# Side-chain edits in a minibinder against bacterial thioredoxin

The target is bacterial thioredoxin: MKKLLPLLIVLIVAVSCKSGSQEKSTTDSTVNASQTVVITKALFLEKVMNYEKNPQEWVYLGEKPAVIDFYADWCGPCKMIAPYLEEIAAEQKDSLIVYKLDTEAEKELAALFGIQSIPSLLFIPMEGQPQMAQGAMPKEQLMELVNTICFGK

The starting minibinder is: PSLAYREVQKAEYALNEYIGKFYIQKQFFGQVFMPYFSEIIKEKFLEYLRVKKKYLDELSEEEKKEFEENEEKAKKFLKKNGFDLSFLNQ

Every structure and binding outcome here is predicted by computation rather than measured.

## Design 1: F29Y

The F29Y edit is predicted to help binding greatly. In the starting design, F29 on the binder's first helix lies against target F113 and G114. Tyrosine keeps the G114 contact and hydrogen-bonds to the F113 backbone, so its added hydroxyl probably suits a main-chain group that phenylalanine cannot satisfy.

Neighbours adjust too, and may contribute. Binder K21 now meets target A111, binder Q25 meets target G114, and binder E17 trades a salt bridge with target K41 for contact with target E108. This design becomes the incumbent, the best so far and the basis for further edits.

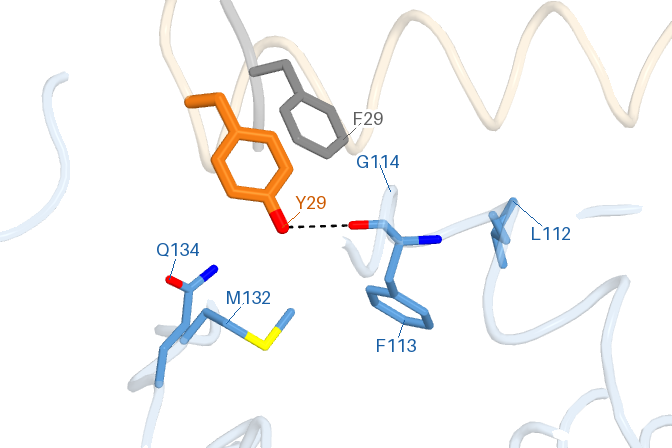
F29Y with the old side chain in gray, the new one in orange, and target L112, F113, G114, M132 and Q134 in blue. In every panel, a dashed line is a polar contact in that particular model; the text follows the consensus of the predictions, so the two can differ.

## Design 2: K73H

With K73H, the variant is computed to bind far less strongly than the incumbent. K73, on the binder's third helix, rests against target Q56 in a loop. Histidine is shorter, less flexible and mostly uncharged, so it may be unable to replace lysine there. The variant yields no reliable model of the complex, which leaves that explanation untested. K73 stays.

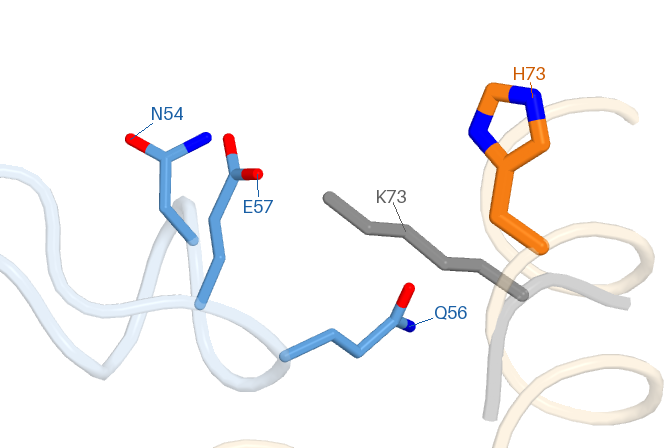
K73H beside target N54, Q56 and E57.

## Design 3: E17D

The E17D variant should bind the target less tightly than the incumbent. E17, on the binder's first helix, touches target E108 even though both are negatively charged. Aspartate, one methylene shorter, loses that contact while leaving its charge nearby. It seems to retain the repulsion without the compensating packing. A new contact between binder I24 and target W58 does not make up the difference, and the edit is dropped.

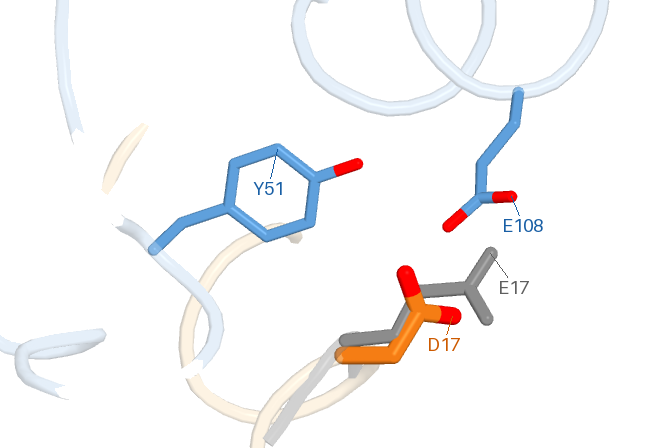
E17D with target Y51 and E108.

## Design 4: F28L

The F28L edit improves predicted binding by a wide margin. Binder F28 projects from the first helix into a largely hydrophobic patch formed by target F113, L122, P130, Q131 and M132. Leucine touches the same residues, so the contacts at this position do not explain the gain.

The visible difference is at binder Q25, which gains a hydrogen bond to the target L112 backbone and a contact with F113. Perhaps the smaller leucine lets the helix settle more favorably. The new incumbent carries F28L and F29Y.

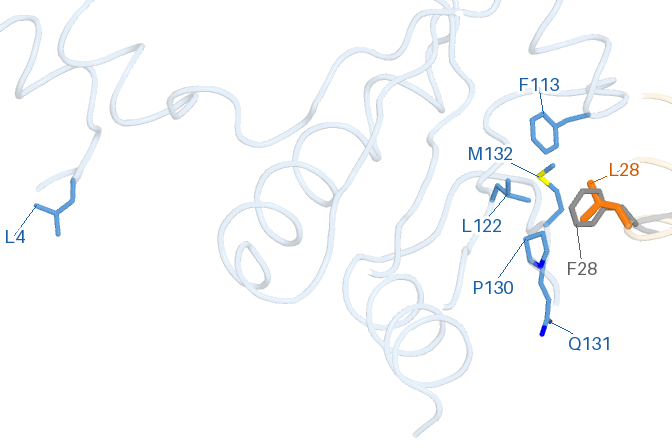
F28L among target F113, L122, P130, Q131 and M132.

## Design 5: E17N

With E17N, modelled binding is about as strong as the incumbent's. The neutral amide removes the charge repulsion with target E108 and forms a hydrogen bond to it, but the packing that glutamate provided is gone. These effects may roughly cancel. Asparagine is close to aspartate in size, which suggests that shortening this side chain is tolerable when the negative charge goes too. The incumbent stands.

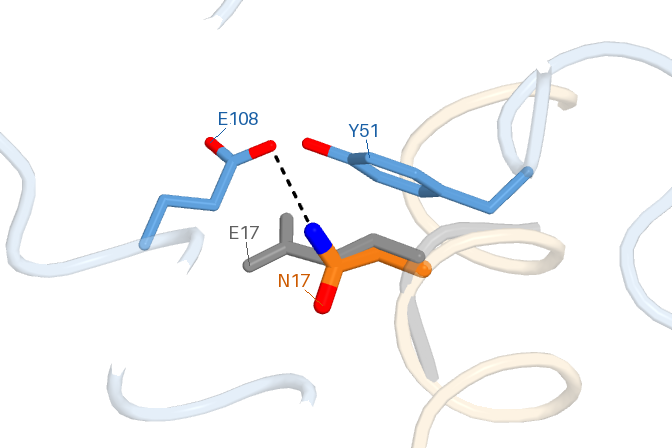
E17N near target Y51 and E108.

## Design 6: E17K

The E17K variant should bind about as well as the incumbent. Lysine reverses the charge and is long enough to stay in contact with target E108, yet no salt bridge appears. Charge at this position therefore seems a weak lever on its own, perhaps because water screens it. The binder keeps E17.

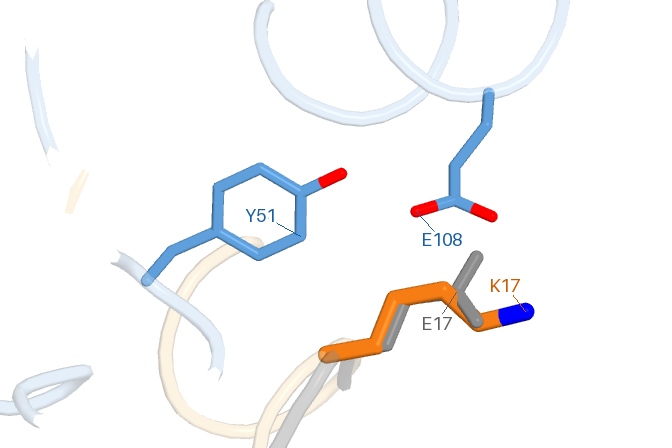
E17K alongside target Y51 and E108.

## Design 7: Y13N

The Y13N edit is expected to hurt binding. Y13, on the binder's first helix, lies against target loop residues E52 and K53. Asparagine still touches E52 and adds a hydrogen bond to it, but no longer reaches K53. The broad ring is probably worth more than the new bond, which has to compete with water. The edit is not kept.

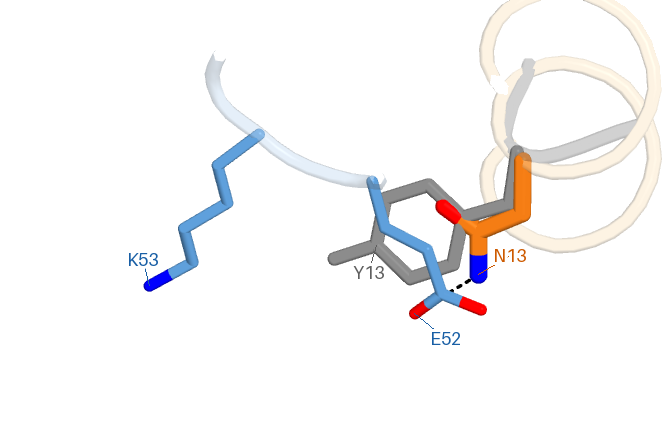
Y13N with target E52 and K53.

## Design 8: Y13R

With Y13R, the variant is predicted to bind less strongly than the incumbent. Arginine lies against target E52 and forms a salt bridge with it, while the contact with target K53 is again lost. Both replacements thus gain a polar interaction and still fare worse, suggesting that tyrosine's coverage of the two loop residues matters more. Y13 remains.

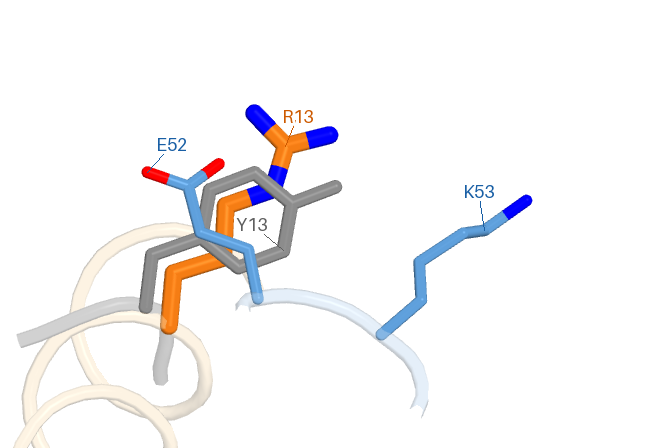
Y13R next to target E52 and K53.

## Design 9: N16Y

The N16Y variant is expected to bind far less tightly than the incumbent. N16, on the binder's first helix, hydrogen-bonds to the backbone of target E52 and nestles against E52 and P55. A tyrosine ring may be too large for that space and unable to reproduce the amide's geometry. No dependable binding arrangement emerges for the variant, so this is an inference from the old contacts. N16 is retained.

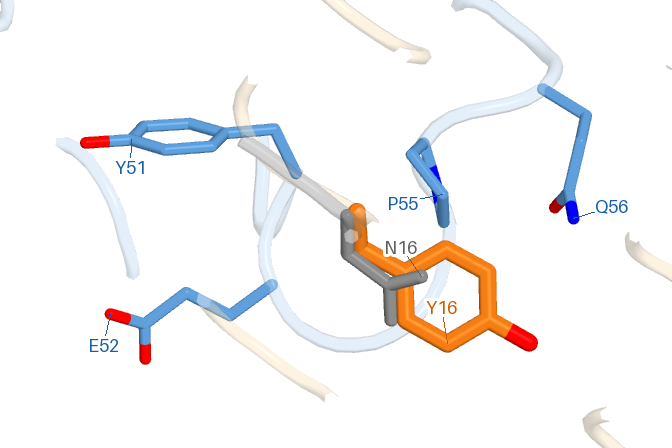
N16Y laid onto the incumbent's pose, with target Y51, E52, P55 and Q56.

## Design 10: I24S

The I24S edit severely weakens predicted binding. From the binder's first helix, I24 contacts target M49, L112 and F113, spanning hydrophobic side chains from a loop and a helix. Small, polar serine would probably leave that surface poorly covered, although the variant cannot be placed on the target with any certainty. The incumbent keeps its isoleucine.

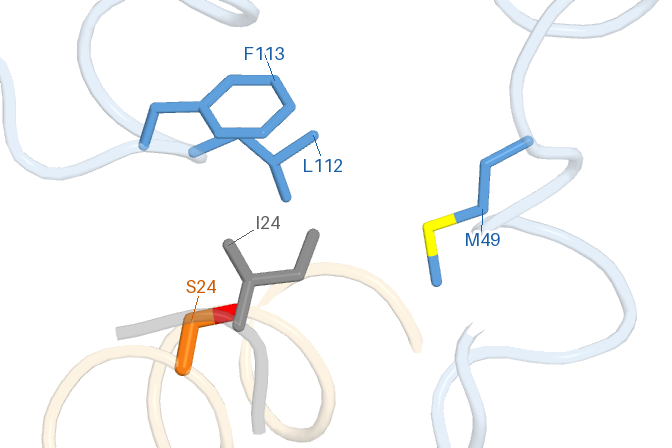
I24S superimposed on the incumbent's pose, with target M49, L112 and F113.

## Design 11: A74F

With A74F, computed binding falls far below the incumbent's. A74, on the binder's third helix, only grazes target Q56, but a light contact need not mean spare room. Phenylalanine could crowd the target loop or disturb the packing of the binder's own helices. The modelled complex is too uncertain to distinguish these possibilities, and the edit is discarded.

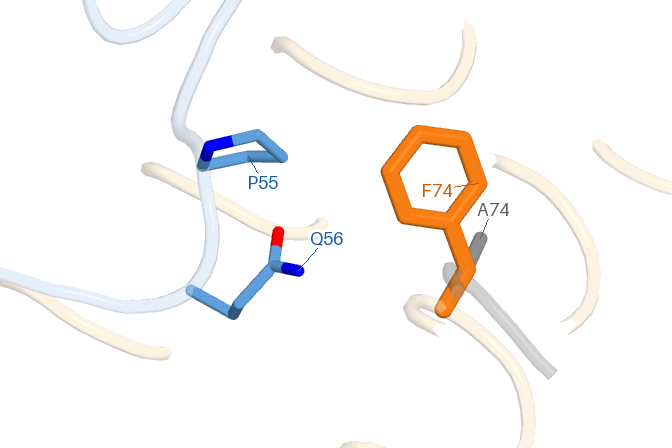
A74F near target P55 and Q56.

## Design 12: N16E

The N16E variant should bind much less tightly than the incumbent. As with tyrosine, there is no trustworthy structure to inspect. Glutamate is longer than asparagine, cannot donate a hydrogen bond when charged, and would bring a negative charge near target E52. Together, the two replacements suggest that this site needs a compact amide matched to the loop's backbone. The binder keeps N16.

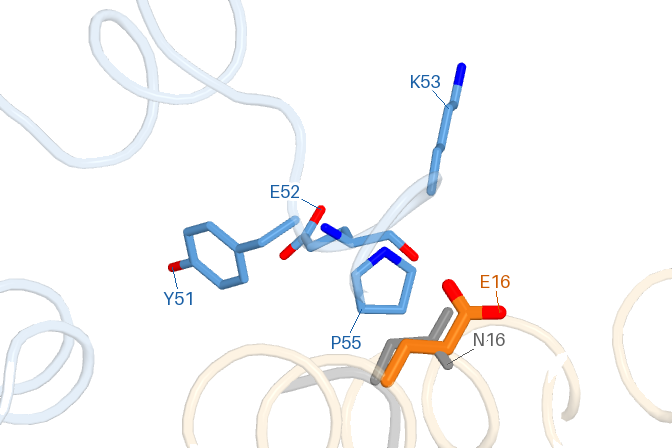
N16E laid onto the incumbent's pose, with target Y51, E52, K53 and P55.

## Design 13: K21A

The K21A edit is predicted to help binding. K21, on the binder's first helix, lies against A111 and L112 in a target helix. Alanine keeps only the L112 contact, so the contacts alone do not account for the improvement. Plausibly it avoids the cost of confining a flexible, charged side chain against a nonpolar surface, and alanine also favors helix formation. K21A joins F28L and F29Y in the incumbent.

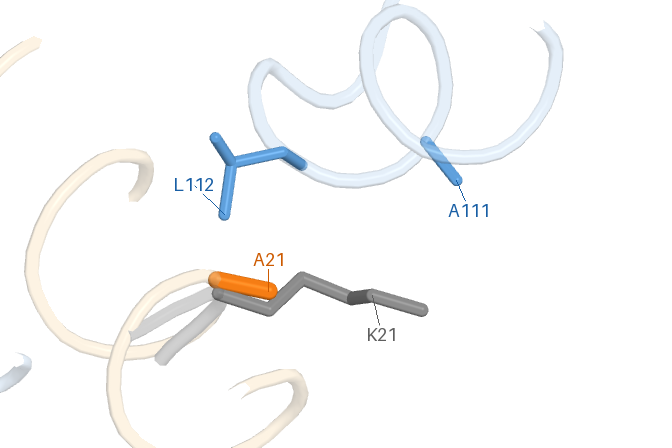
K21A beside target A111 and L112.

## Design 14: N70F

With N70F, the variant is modelled to bind about as strongly as the incumbent. Position 70 is on the binder's third helix, where neither asparagine nor phenylalanine makes a persistent contact with the target. A hydrogen bond involving the backbone appears between binder K73 and target Q56, without evident benefit. The ring presumably adds little because it has no partner on the target, and it is not carried forward.

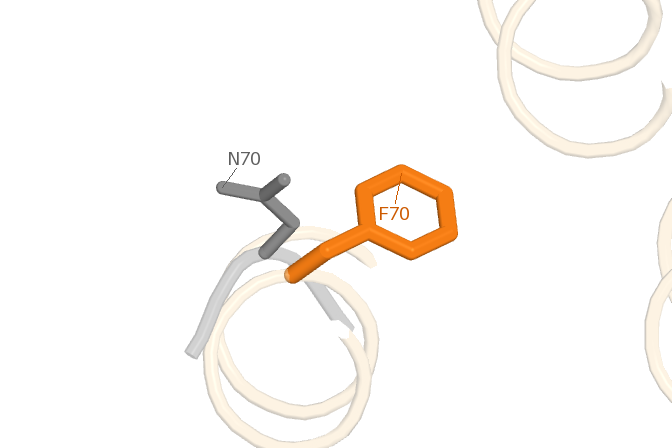
N70F, with no target residue close enough to be drawn.

## Design 15: G20W

The G20W variant should bind roughly as well as the incumbent. G20, on the binder's first helix, just brushes target P55 and L112. Tryptophan reaches target F44, M49, Y51, P55, W58 and F113, with a main-chain hydrogen bond to P55 and another bond to the E57 backbone.

Around it, binder E17 gains a salt bridge with target K41 and contact with L112, and binder Y23 hydrogen-bonds to target Q129. However, binder I24 loses target M49 and L112, and binder Y13 loses target K53. The large ring appears to displace about as much useful packing as it supplies. G20 stays.

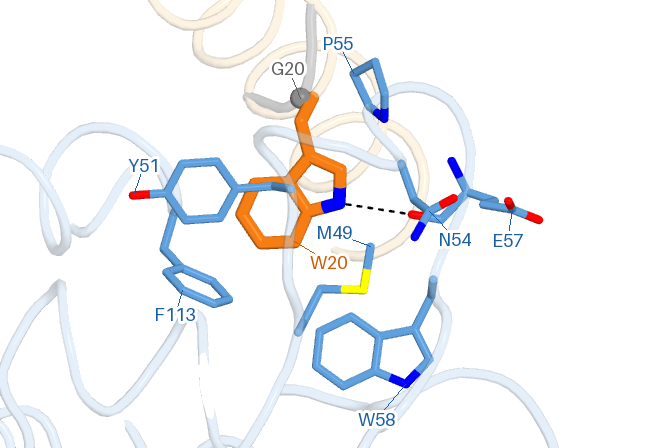
G20W among target M49, Y51, P55, E57, W58 and F113.

## Design 16: Q25S

The Q25S edit sharply reduces predicted binding. Q25, on the binder's first helix, hydrogen-bonds to the backbones of target A111 and L112 and lies against F113 and G114. Serine is also polar but apparently too short, making no lasting target contact. Binder L28 also loses target F113 and P130, so glutamine may help seat this stretch of helix. A new contact between binder Q27 and target Q129 does not compensate, and Q25 is kept.

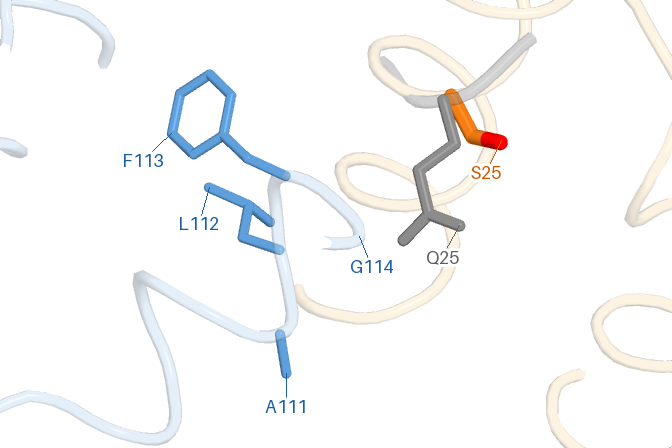
Q25S with target A111, L112, F113 and G114.

## Design 17: Y29R

With Y29R, predicted binding is about level with the incumbent's. In the incumbent, Y29 hydrogen-bonds to the target F113 backbone and touches target M132. Arginine gives up M132 but bonds to the backbones of both F113 and G114. This fits the comparison with phenylalanine: a long side chain that donates a hydrogen bond seems more important here than an aromatic ring. The incumbent is unchanged.

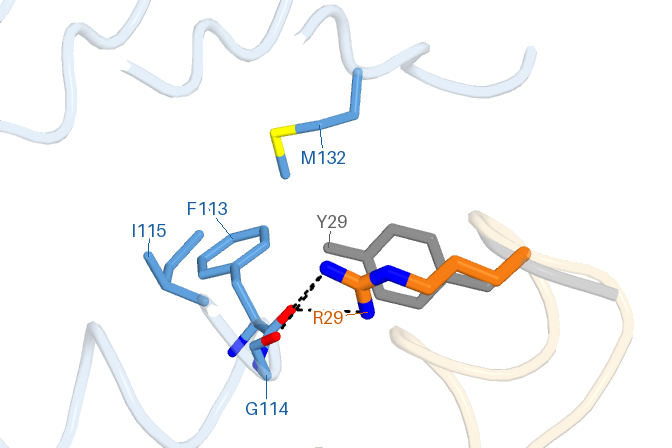
Y29R beside target F113, G114, I115 and M132.

## What this target wants from a binder

The best design overall carries K21A, F28L and F29Y, has a confidently modelled interface, and is predicted to bind far better than the start: PSLAYREVQKAEYALNEYIGAFYIQKQLYGQVFMPYFSEIIKEKFLEYLRVKKKYLDELSEEEKKEFEENEEKAKKFLKKNGFDLSFLNQ

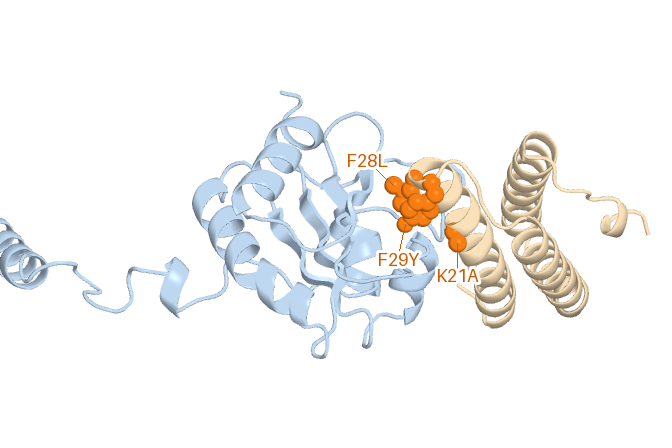
The whole final complex, with the target in pale blue, the binder in pale orange, and the side chains changed by K21A, F28L and F29Y as orange spheres.

The predictions favor a first helix that combines hydrophobic packing with hydrogen bonds to the target's backbone. Binder I24 covers target M49, L112 and F113, while leucine is preferred to phenylalanine at binder position 28, against the patch around target L122 and M132. The backbone bonds call for side chains of the right reach: a compact asparagine at binder position 16, glutamine at 25, and tyrosine or arginine at 29. Alanine is favored over lysine at 21.

Along the target loop from E52 to W58, the models favor tyrosine at binder position 13, with lysine at 73 and a small alanine at 74 on the third helix. Binder I19, Y23 and F77 also contact this loop, though no edit tests them.

The predictions argue against shrinking binder residues 24 or 25 to serine, enlarging 16 or 74, placing histidine at 73 or aspartate at 17, and trading the ring at 13 for a polar interaction. Charge reversal at 17 and aromatic bulk at 20 or 70 are tolerated, but bring no predicted gain.